# Mutating a nanobody against a GIY-YIG domain protein

A tryptophan on a helix, with several leucines nearby, marks the site this nanobody faces on its target, a bacterial GIY-YIG domain-containing protein.

Target sequence: MKSPCVYILSSKTKVLYIGVTSDLEARLWQHKQKKIPGFTTKYDITTLVHLELLPDMMQAIAREKQLKGWVRAKKIALILEHNPHWEDLSESWYRNSIIIPRDPSTSSG

Starting nanobody: QVQLVESGGALVQPGGSLRLSCAASGFTVSLFKMRWYRQAPGKEREWVAGMSPARGRTSYEDSVKGRFTISRDDARNTVYLQMNSLKPEDTAVYYCNVYSLIDYWGQGTQVTVSS

The two are predicted to dock like this:
Amino acid sequence: MKSPCVYILSSKTKVLYIGVTSDLEARLWQHKQKKIPGFTTKYDITTLVHLELLPDMMQAIAREKQLKGWVRAKKIALILEHNPHWEDLSESWYRNSIIIPRDPSTSSG
Amino acid sequence: QVQLVESGGALVQPGGSLRLSCAASGFTVSLFKMRWYRQAPGKEREWVAGMSPARGRTSYEDSVKGRFTISRDDARNTVYLQMNSLKPEDTAVYYCNVYSLIDYWGQGTQVTVSS
């Protein structure tokens, strides 16, 4: 699945990074392996806390630019609207690559 | 391209059960908040149930709590609504929804509960 999206990564201390991609799985793998030099590597920002689907890359880039202009409090409010517990939205991708399927009640909530 | 396709709607008697399915494509259901809504004739579309991304915490509208269960099959990229103890007031078109910035909706599936 390759869909244009805007994403927000977080460190443990909630330092935020906003990015855009058409291949989220590949991009997140690069961030978690620290293969993208710069801000997220320097501050260990690897937790996916927010995700938005856009119809095309032009709209995704425009949205990324918009979010980067927001004050921190507004970014946090947006994240908490959809992710009030500040969870890693990609957590199941790493569980699925580890080995044994979890109890269905655990994976469905 | 984001697409949601609901199925499983039917005519059932009061007290019956039904399972609705929402097959998703163009995105991964575990990454987003997934919701069920319903709309009875002449009424506004109302929220029924939701499932948070990742760990899949569930929430329900008060009138369906204890009777309806939202669930997710990540391998099939599909969301379900198990509806038990159905009542005539549950009669509606049921819609699957993914919400992030832009709402995406399925076409809906008709559930009719009548004696």

All structures and binding changes here come from a prediction model, and none is measured. Numbering runs sequentially along each chain, without an antibody scheme. Each mutant is built on the best design so far and compared with it.

## L31F

Binder L31, in CDR1, rests against target L51, S90 and W93. With L31F, the predicted interface is better than that of the starting design, and the mutation is kept.

Phenylalanine retains those neighbors and also reaches target L24, E25 and L28, so the larger ring probably fills this mostly hydrophobic pocket more completely. Nearby, binder T28 gains a hydrogen bond to target E25, and binder V2 and G26 form new ones with target S3.

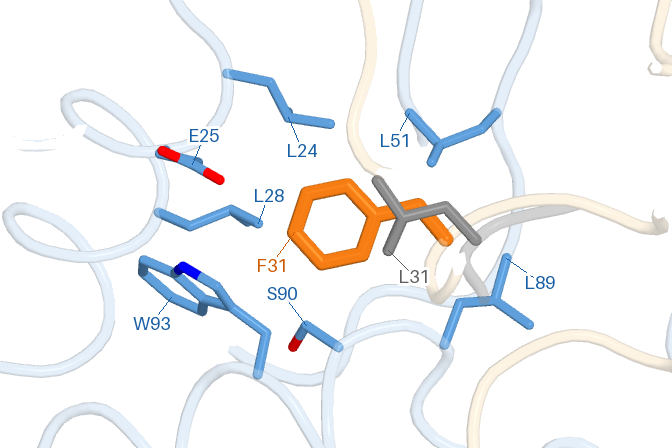
L31F, with the old side chain gray, the new one orange, and target residues including L24, L28, L51 and W93 blue. The close-ups each come from a single predicted structure, whose polar contacts are dashed; the text counts only contacts that most of the models share.

## A54R

Binder A54, in CDR2, lies against target L89. According to the model, A54R likely diminishes binding greatly, so alanine stays. No reliable pose emerges, perhaps because arginine is too long for the space.

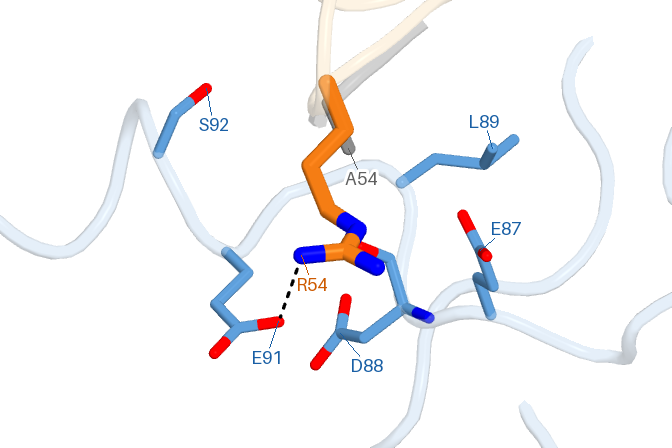
A54R beside target E87, D88, L89 and E91.

## A54G

A54G removes the methyl group at that same contact with target L89. This mutant is expected to bind worse and is dropped.

Glycine only grazes target D88, L89 and S92, and binder R55 loses its salt bridge to target E87. The methyl probably both supplies packing and steadies the loop.

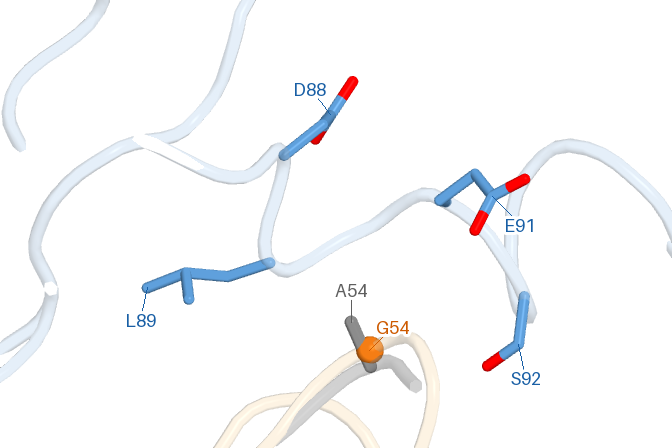
A54G beside target D88, L89 and S92.

## Y104V

Binder Y104, in CDR3, leans on target L53. For Y104V, the prediction is much weaker binding, so tyrosine stays.

Valine makes no lasting target contact, and binder L101 parts from target R63. The shorter side chain apparently cannot reach the leucine.

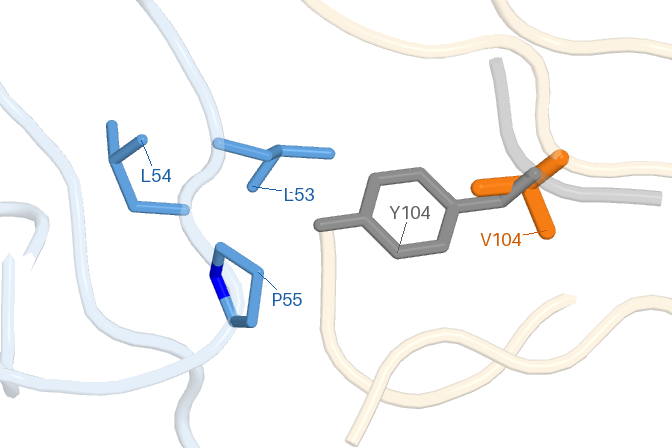
Y104V near target L53, L54 and P55.

## G26H, F27W, F31I and S100H

Binder G26 hydrogen-bonds to target S3, F27 touches target L53, and F31 fills the pocket. Binder S100, in CDR3, hydrogen-bonds to the backbone of target L53. For this mutant, the modelled interface is far worse, and it is discarded.

The model cannot place the binder with confidence, and no single mutation can be blamed.

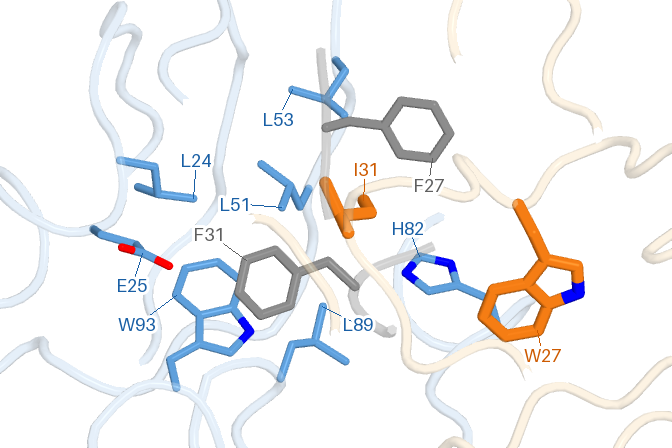
F31I and F27W among target L24, L51, L53 and W93.

## F27M

Binder F27 lays its ring against target L53. In this model, F27M appears to leave the binder worse at binding, and it is not kept.

Methionine still touches that leucine, while a hydrogen bond to target S3 passes from binder V2 to G26. A rigid ring may support CDR1 better than a flexible chain does.

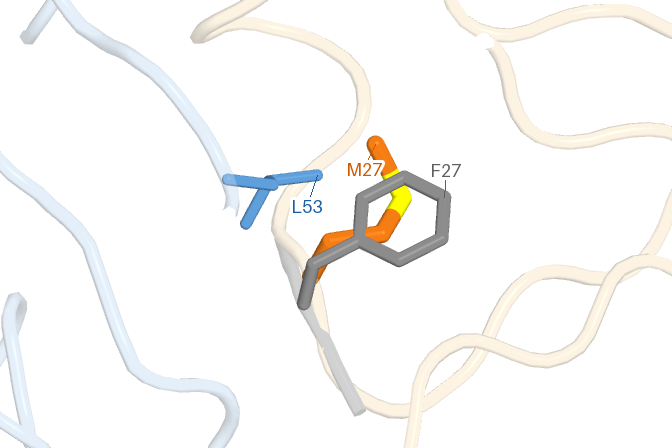
F27M beside target L53.

## G26S, F31Y, S100T and Y104R

Binder G26 pairs with target S3, F31 sits by target W93, and S100 and Y104 both meet target L53. The mutant's predicted interface is far worse than that of the best design so far, which stands.

There is no dependable pose. Burying a hydroxyl in the pocket or putting a charge by the leucine could be costly, but neither is tested alone.

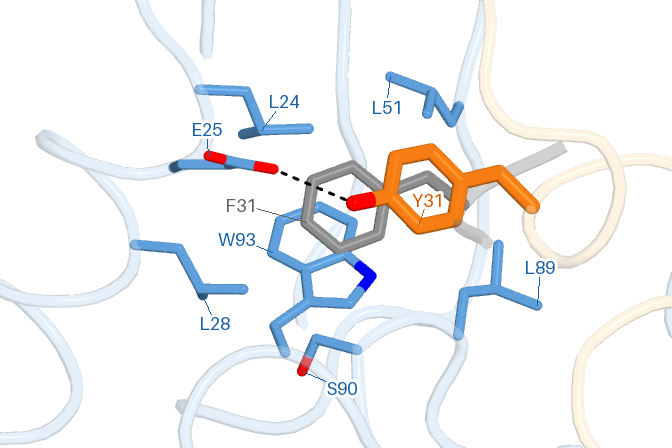
F31Y among target L24, L28, L51 and W93.

## A54F

A54F puts a ring where alanine meets target L89. The model suggests that this sharply diminishes binding, and alanine stays.

As with arginine, the pose is uncertain. Since phenylalanine is uncharged, bulk is the likelier shared problem.

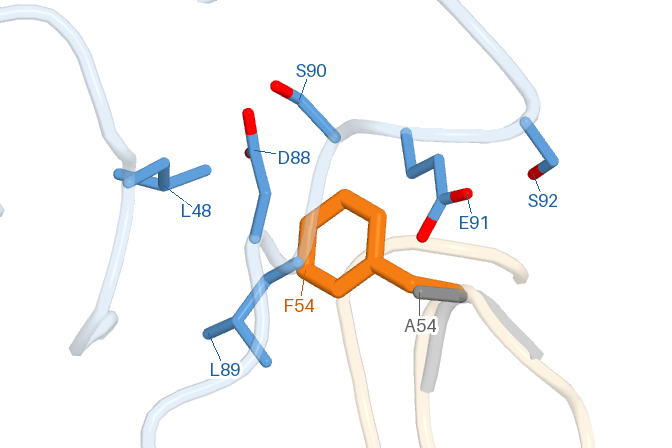
A54F laid onto the earlier design's pose, near target D88, L89 and S92.

## F31P, A54V, V98L and L101V

Binder F31 occupies the pocket, A54 touches target L89, V98 grazes target L53, and L101 contacts target E52 and R63. This mutant is predicted to bind worse and is set aside.

Proline misses target L24, E25 and L28, and binder T28 and S100 lose hydrogen bonds. Binder V54 touches target L89 and E91, L98 still grazes target L53, and V101 meets target E52 and H82. A partly emptied pocket plausibly contributes.

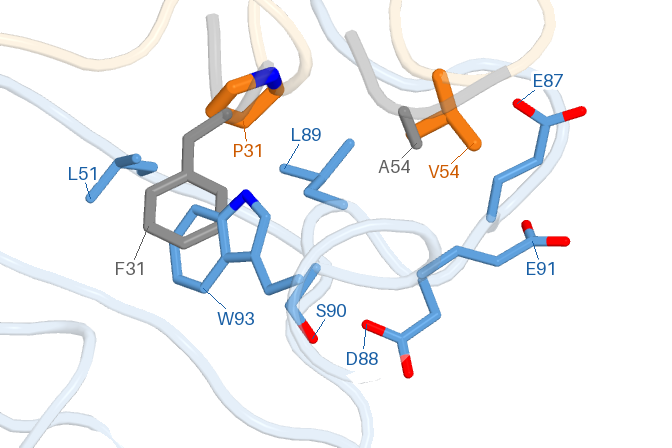
F31P and A54V near target L51, L89, E91 and W93.

## F32M, R55N, S100N and Y104R

Binder F32 covers target L51 and L53, R55 forms salt bridges with target E87 and E91, and S100 and Y104 engage target L53. The computed verdict is much weaker binding, so nothing is carried forward.

No trustworthy pose results. Asparagine cannot replace the salt bridges, though that is only one possible cause.

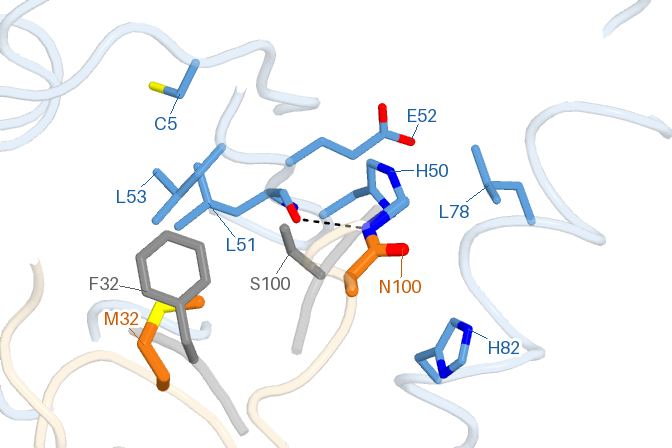
S100N and F32M near target L51, E52, L53 and H82.

## F31Q

Binder F31 spans the pocket from target L24 to W93. With F31Q, the interface is predicted to hold far less well, so phenylalanine stays.

The pose shifts, and glutamine keeps only target L51 and W93. A polar amide is probably a poor match for walls lined with leucine.

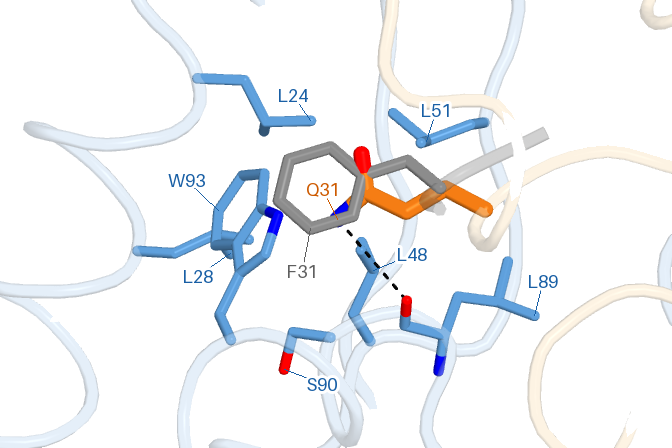
F31Q among target L24, L28, L51 and W93.

## F32R

Binder F32 lies over target L51 and L53. In the model, F32R leaves the binder much worse at binding, and it is dropped.

The binder has no settled placement, possibly because a long, charged side chain is hard to bury against leucines.

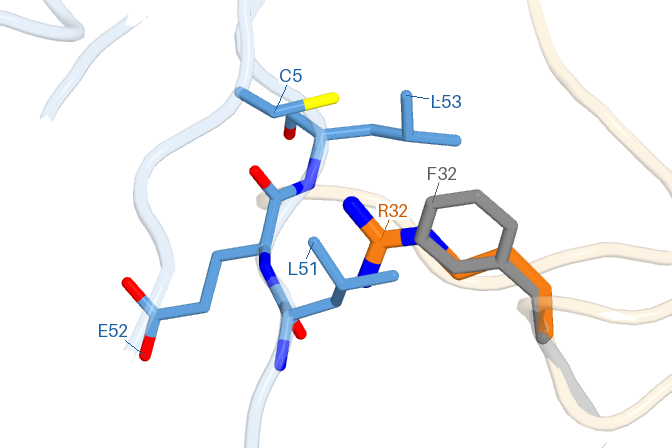
F32R laid onto the earlier design's pose, near target L51, E52 and L53.

## F32V, S52T, L101G and I102L

Binder F32 touches target L51 and L53, L101 meets target E52 and R63, and I102 rests on target P55. Binder S52 has no stable contact. The mutant's predicted interface is better than that of the best design so far, and all four mutations are carried forward.

Binder V32 and G101 only brush the target, T52 stays out of steady contact, and L102 keeps target P55. Binder S100, however, now hydrogen-bonds to the backbone of target L51 and pairs backbone to backbone with target L53. Smaller neighbors may let CDR3 settle against this strand, although no mutation can be credited alone.

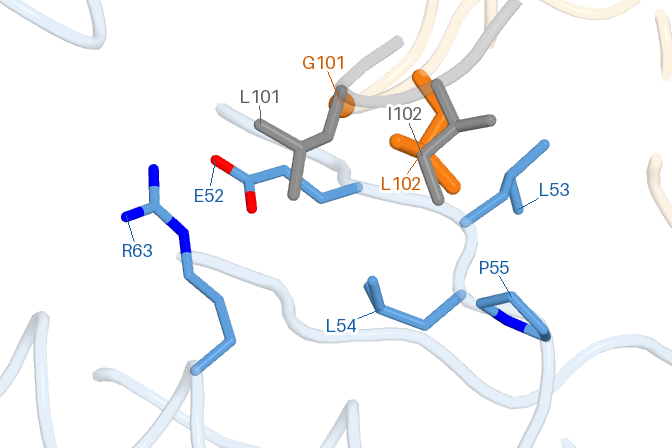
L101G and I102L near target E52, L53, P55 and R63.

## F31L, V32F, R57E and S100T

Binder F31 fills the pocket, V32 grazes target L51, R57 forms a salt bridge with target E87, and S100 holds the strand. The model indicates that these mutations greatly diminish binding, and none is kept.

The pose shifts. Binder F32 regains its leucine contacts and T100 keeps the backbone pairing, but the hydrogen bond to target L51 disappears. Binder L31 misses target L24, E25 and L28, while E57 trades the salt bridge for a hydrogen bond to target H85. These losses probably add up.

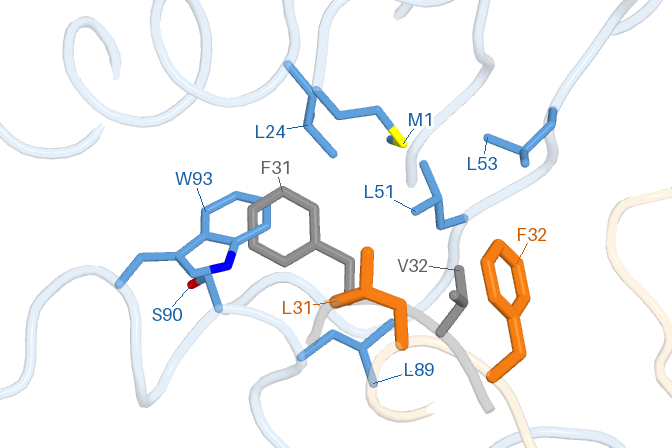
F31L and V32F near target L24, L51, L53 and W93.

## A54I

Binder A54 now touches target L89 and hydrogen-bonds through its backbone to target S92. The A54I mutant is expected to bind far worse, so alanine remains.

No convincing pose is found. Together with the other substitutions here, this suggests a snug space best suited to a methyl group.

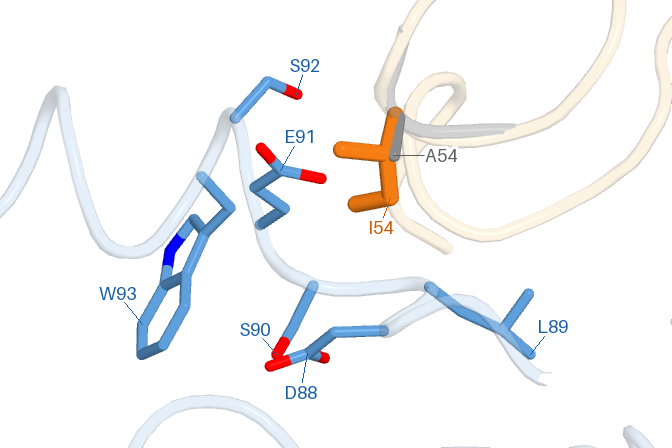
A54I laid onto the earlier design's pose, near target L89, S92 and W93.

## G26I, S100A, G101D and L102W

Binder G26 pairs with target S3, S100 and G101 lie along the target strand, and L102 touches target P55. The prediction is much poorer binding, and the mutant is discarded.

Its pose is unresolved. Losing the serine hydroxyl or placing aspartate near target E52 might contribute.

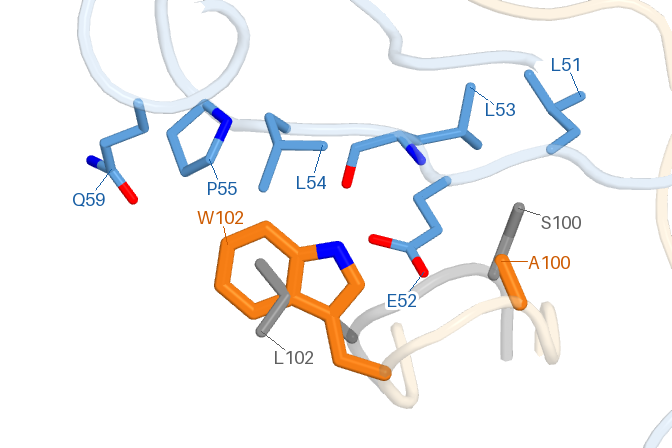
L102W and S100A laid onto the earlier design's pose, near target L51, L53 and P55.

## G26L, V32I, P53S and S100D

Binder G26 bonds to target S3, V32 skims target L51, P53 rests on target L89, and S100 bonds to the strand. For this mutant, modelled binding is far weaker, and it is set aside.

Without a credible pose the cause is open, though aspartate would be a poor partner for backbone carbonyls.

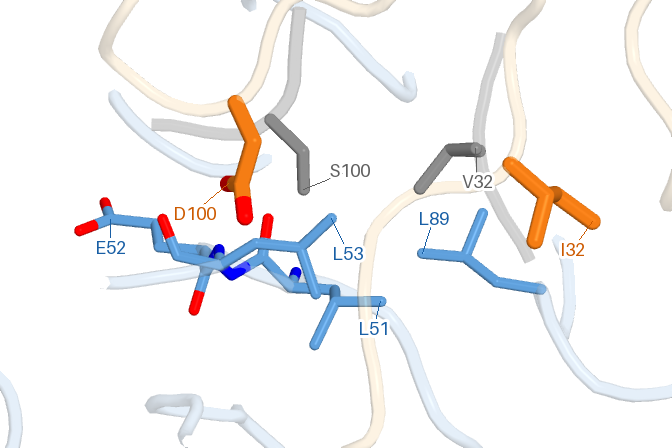
S100D and V32I laid onto the earlier design's pose, near target L51, E52 and L53.

## G26K, P53W, R55L and R57K

Binder G26 pairs with target S3, and binder P53 touches target L89. Both arginines form salt bridges with target E87, and R55 also reaches target E91. In this model, the mutations leave the binder much worse at binding, and they are dropped.

The placement is unreliable. Lost charge pairing and crowding by tryptophan are both plausible causes.

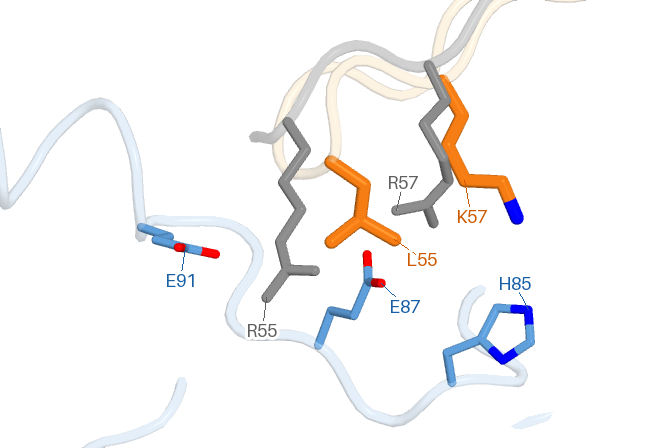
R55L and R57K laid onto the earlier design's pose, near target H85, E87 and E91.

## G26Y

Binder G26 makes a backbone-to-backbone hydrogen bond with target S3. With G26Y, the predicted interface is about equal to that of the best design so far, so glycine stays.

Tyrosine preserves the bond, which needs no particular side chain, and adds contact with target M1 and K2. That chain end may be too mobile to reward extra packing.

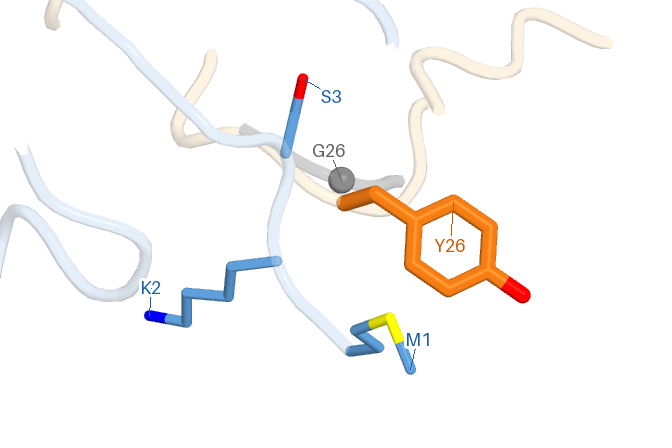
G26Y beside target M1, K2 and S3.

## The resulting design

The best design overall carries L31F, F32V, S52T, L101G and I102L. It is predicted to bind far better than the starting nanobody, with a confidently modelled interface.

Final sequence: QVQLVESGGALVQPGGSLRLSCAASGFTVSFVKMRWYRQAPGKEREWVAGMTPARGRTSYEDSVKGRFTISRDDARNTVYLQMNSLKPEDTAVYYCNVYSGLDYWGQGTQVTVSS

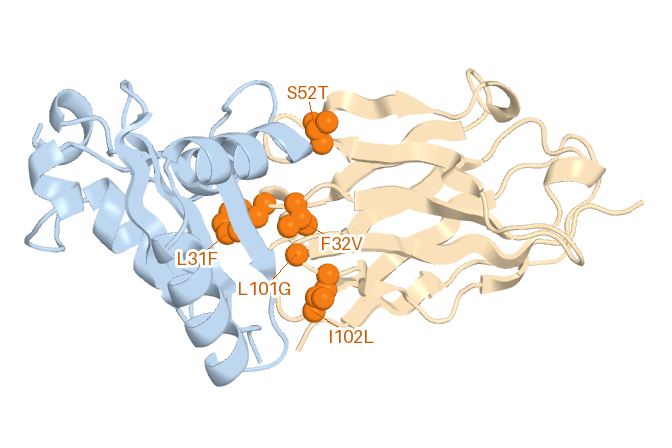
The final complex, with the target pale blue, the binder pale orange, and side chains that differ from the start as orange spheres.

## What this target wants from a binder

The predictions favor phenylalanine at binder position 31, filling the pocket around target L24, L28, L51 and W93. They also favor aromatic rings at binder positions 27 and 104, against target L53.

In CDR2, alanine is the preferred residue tried at position 54, where it joins binder P53 against target L89. Binder R55 and R57 complement the acidic patch of target E87 and E91. In CDR3, binder S100 hydrogen-bonds to the target strand, perhaps helped by smaller residues at positions 32 and 101. Support for the arginines, the serine and those smaller residues is less direct, because it comes from modelled contacts and combined mutations.

The predictions argue against a smaller or polar residue at binder position 31, arginine at 32, glycine or bulky side chains at 54, and giving up the ring at 27 or 104.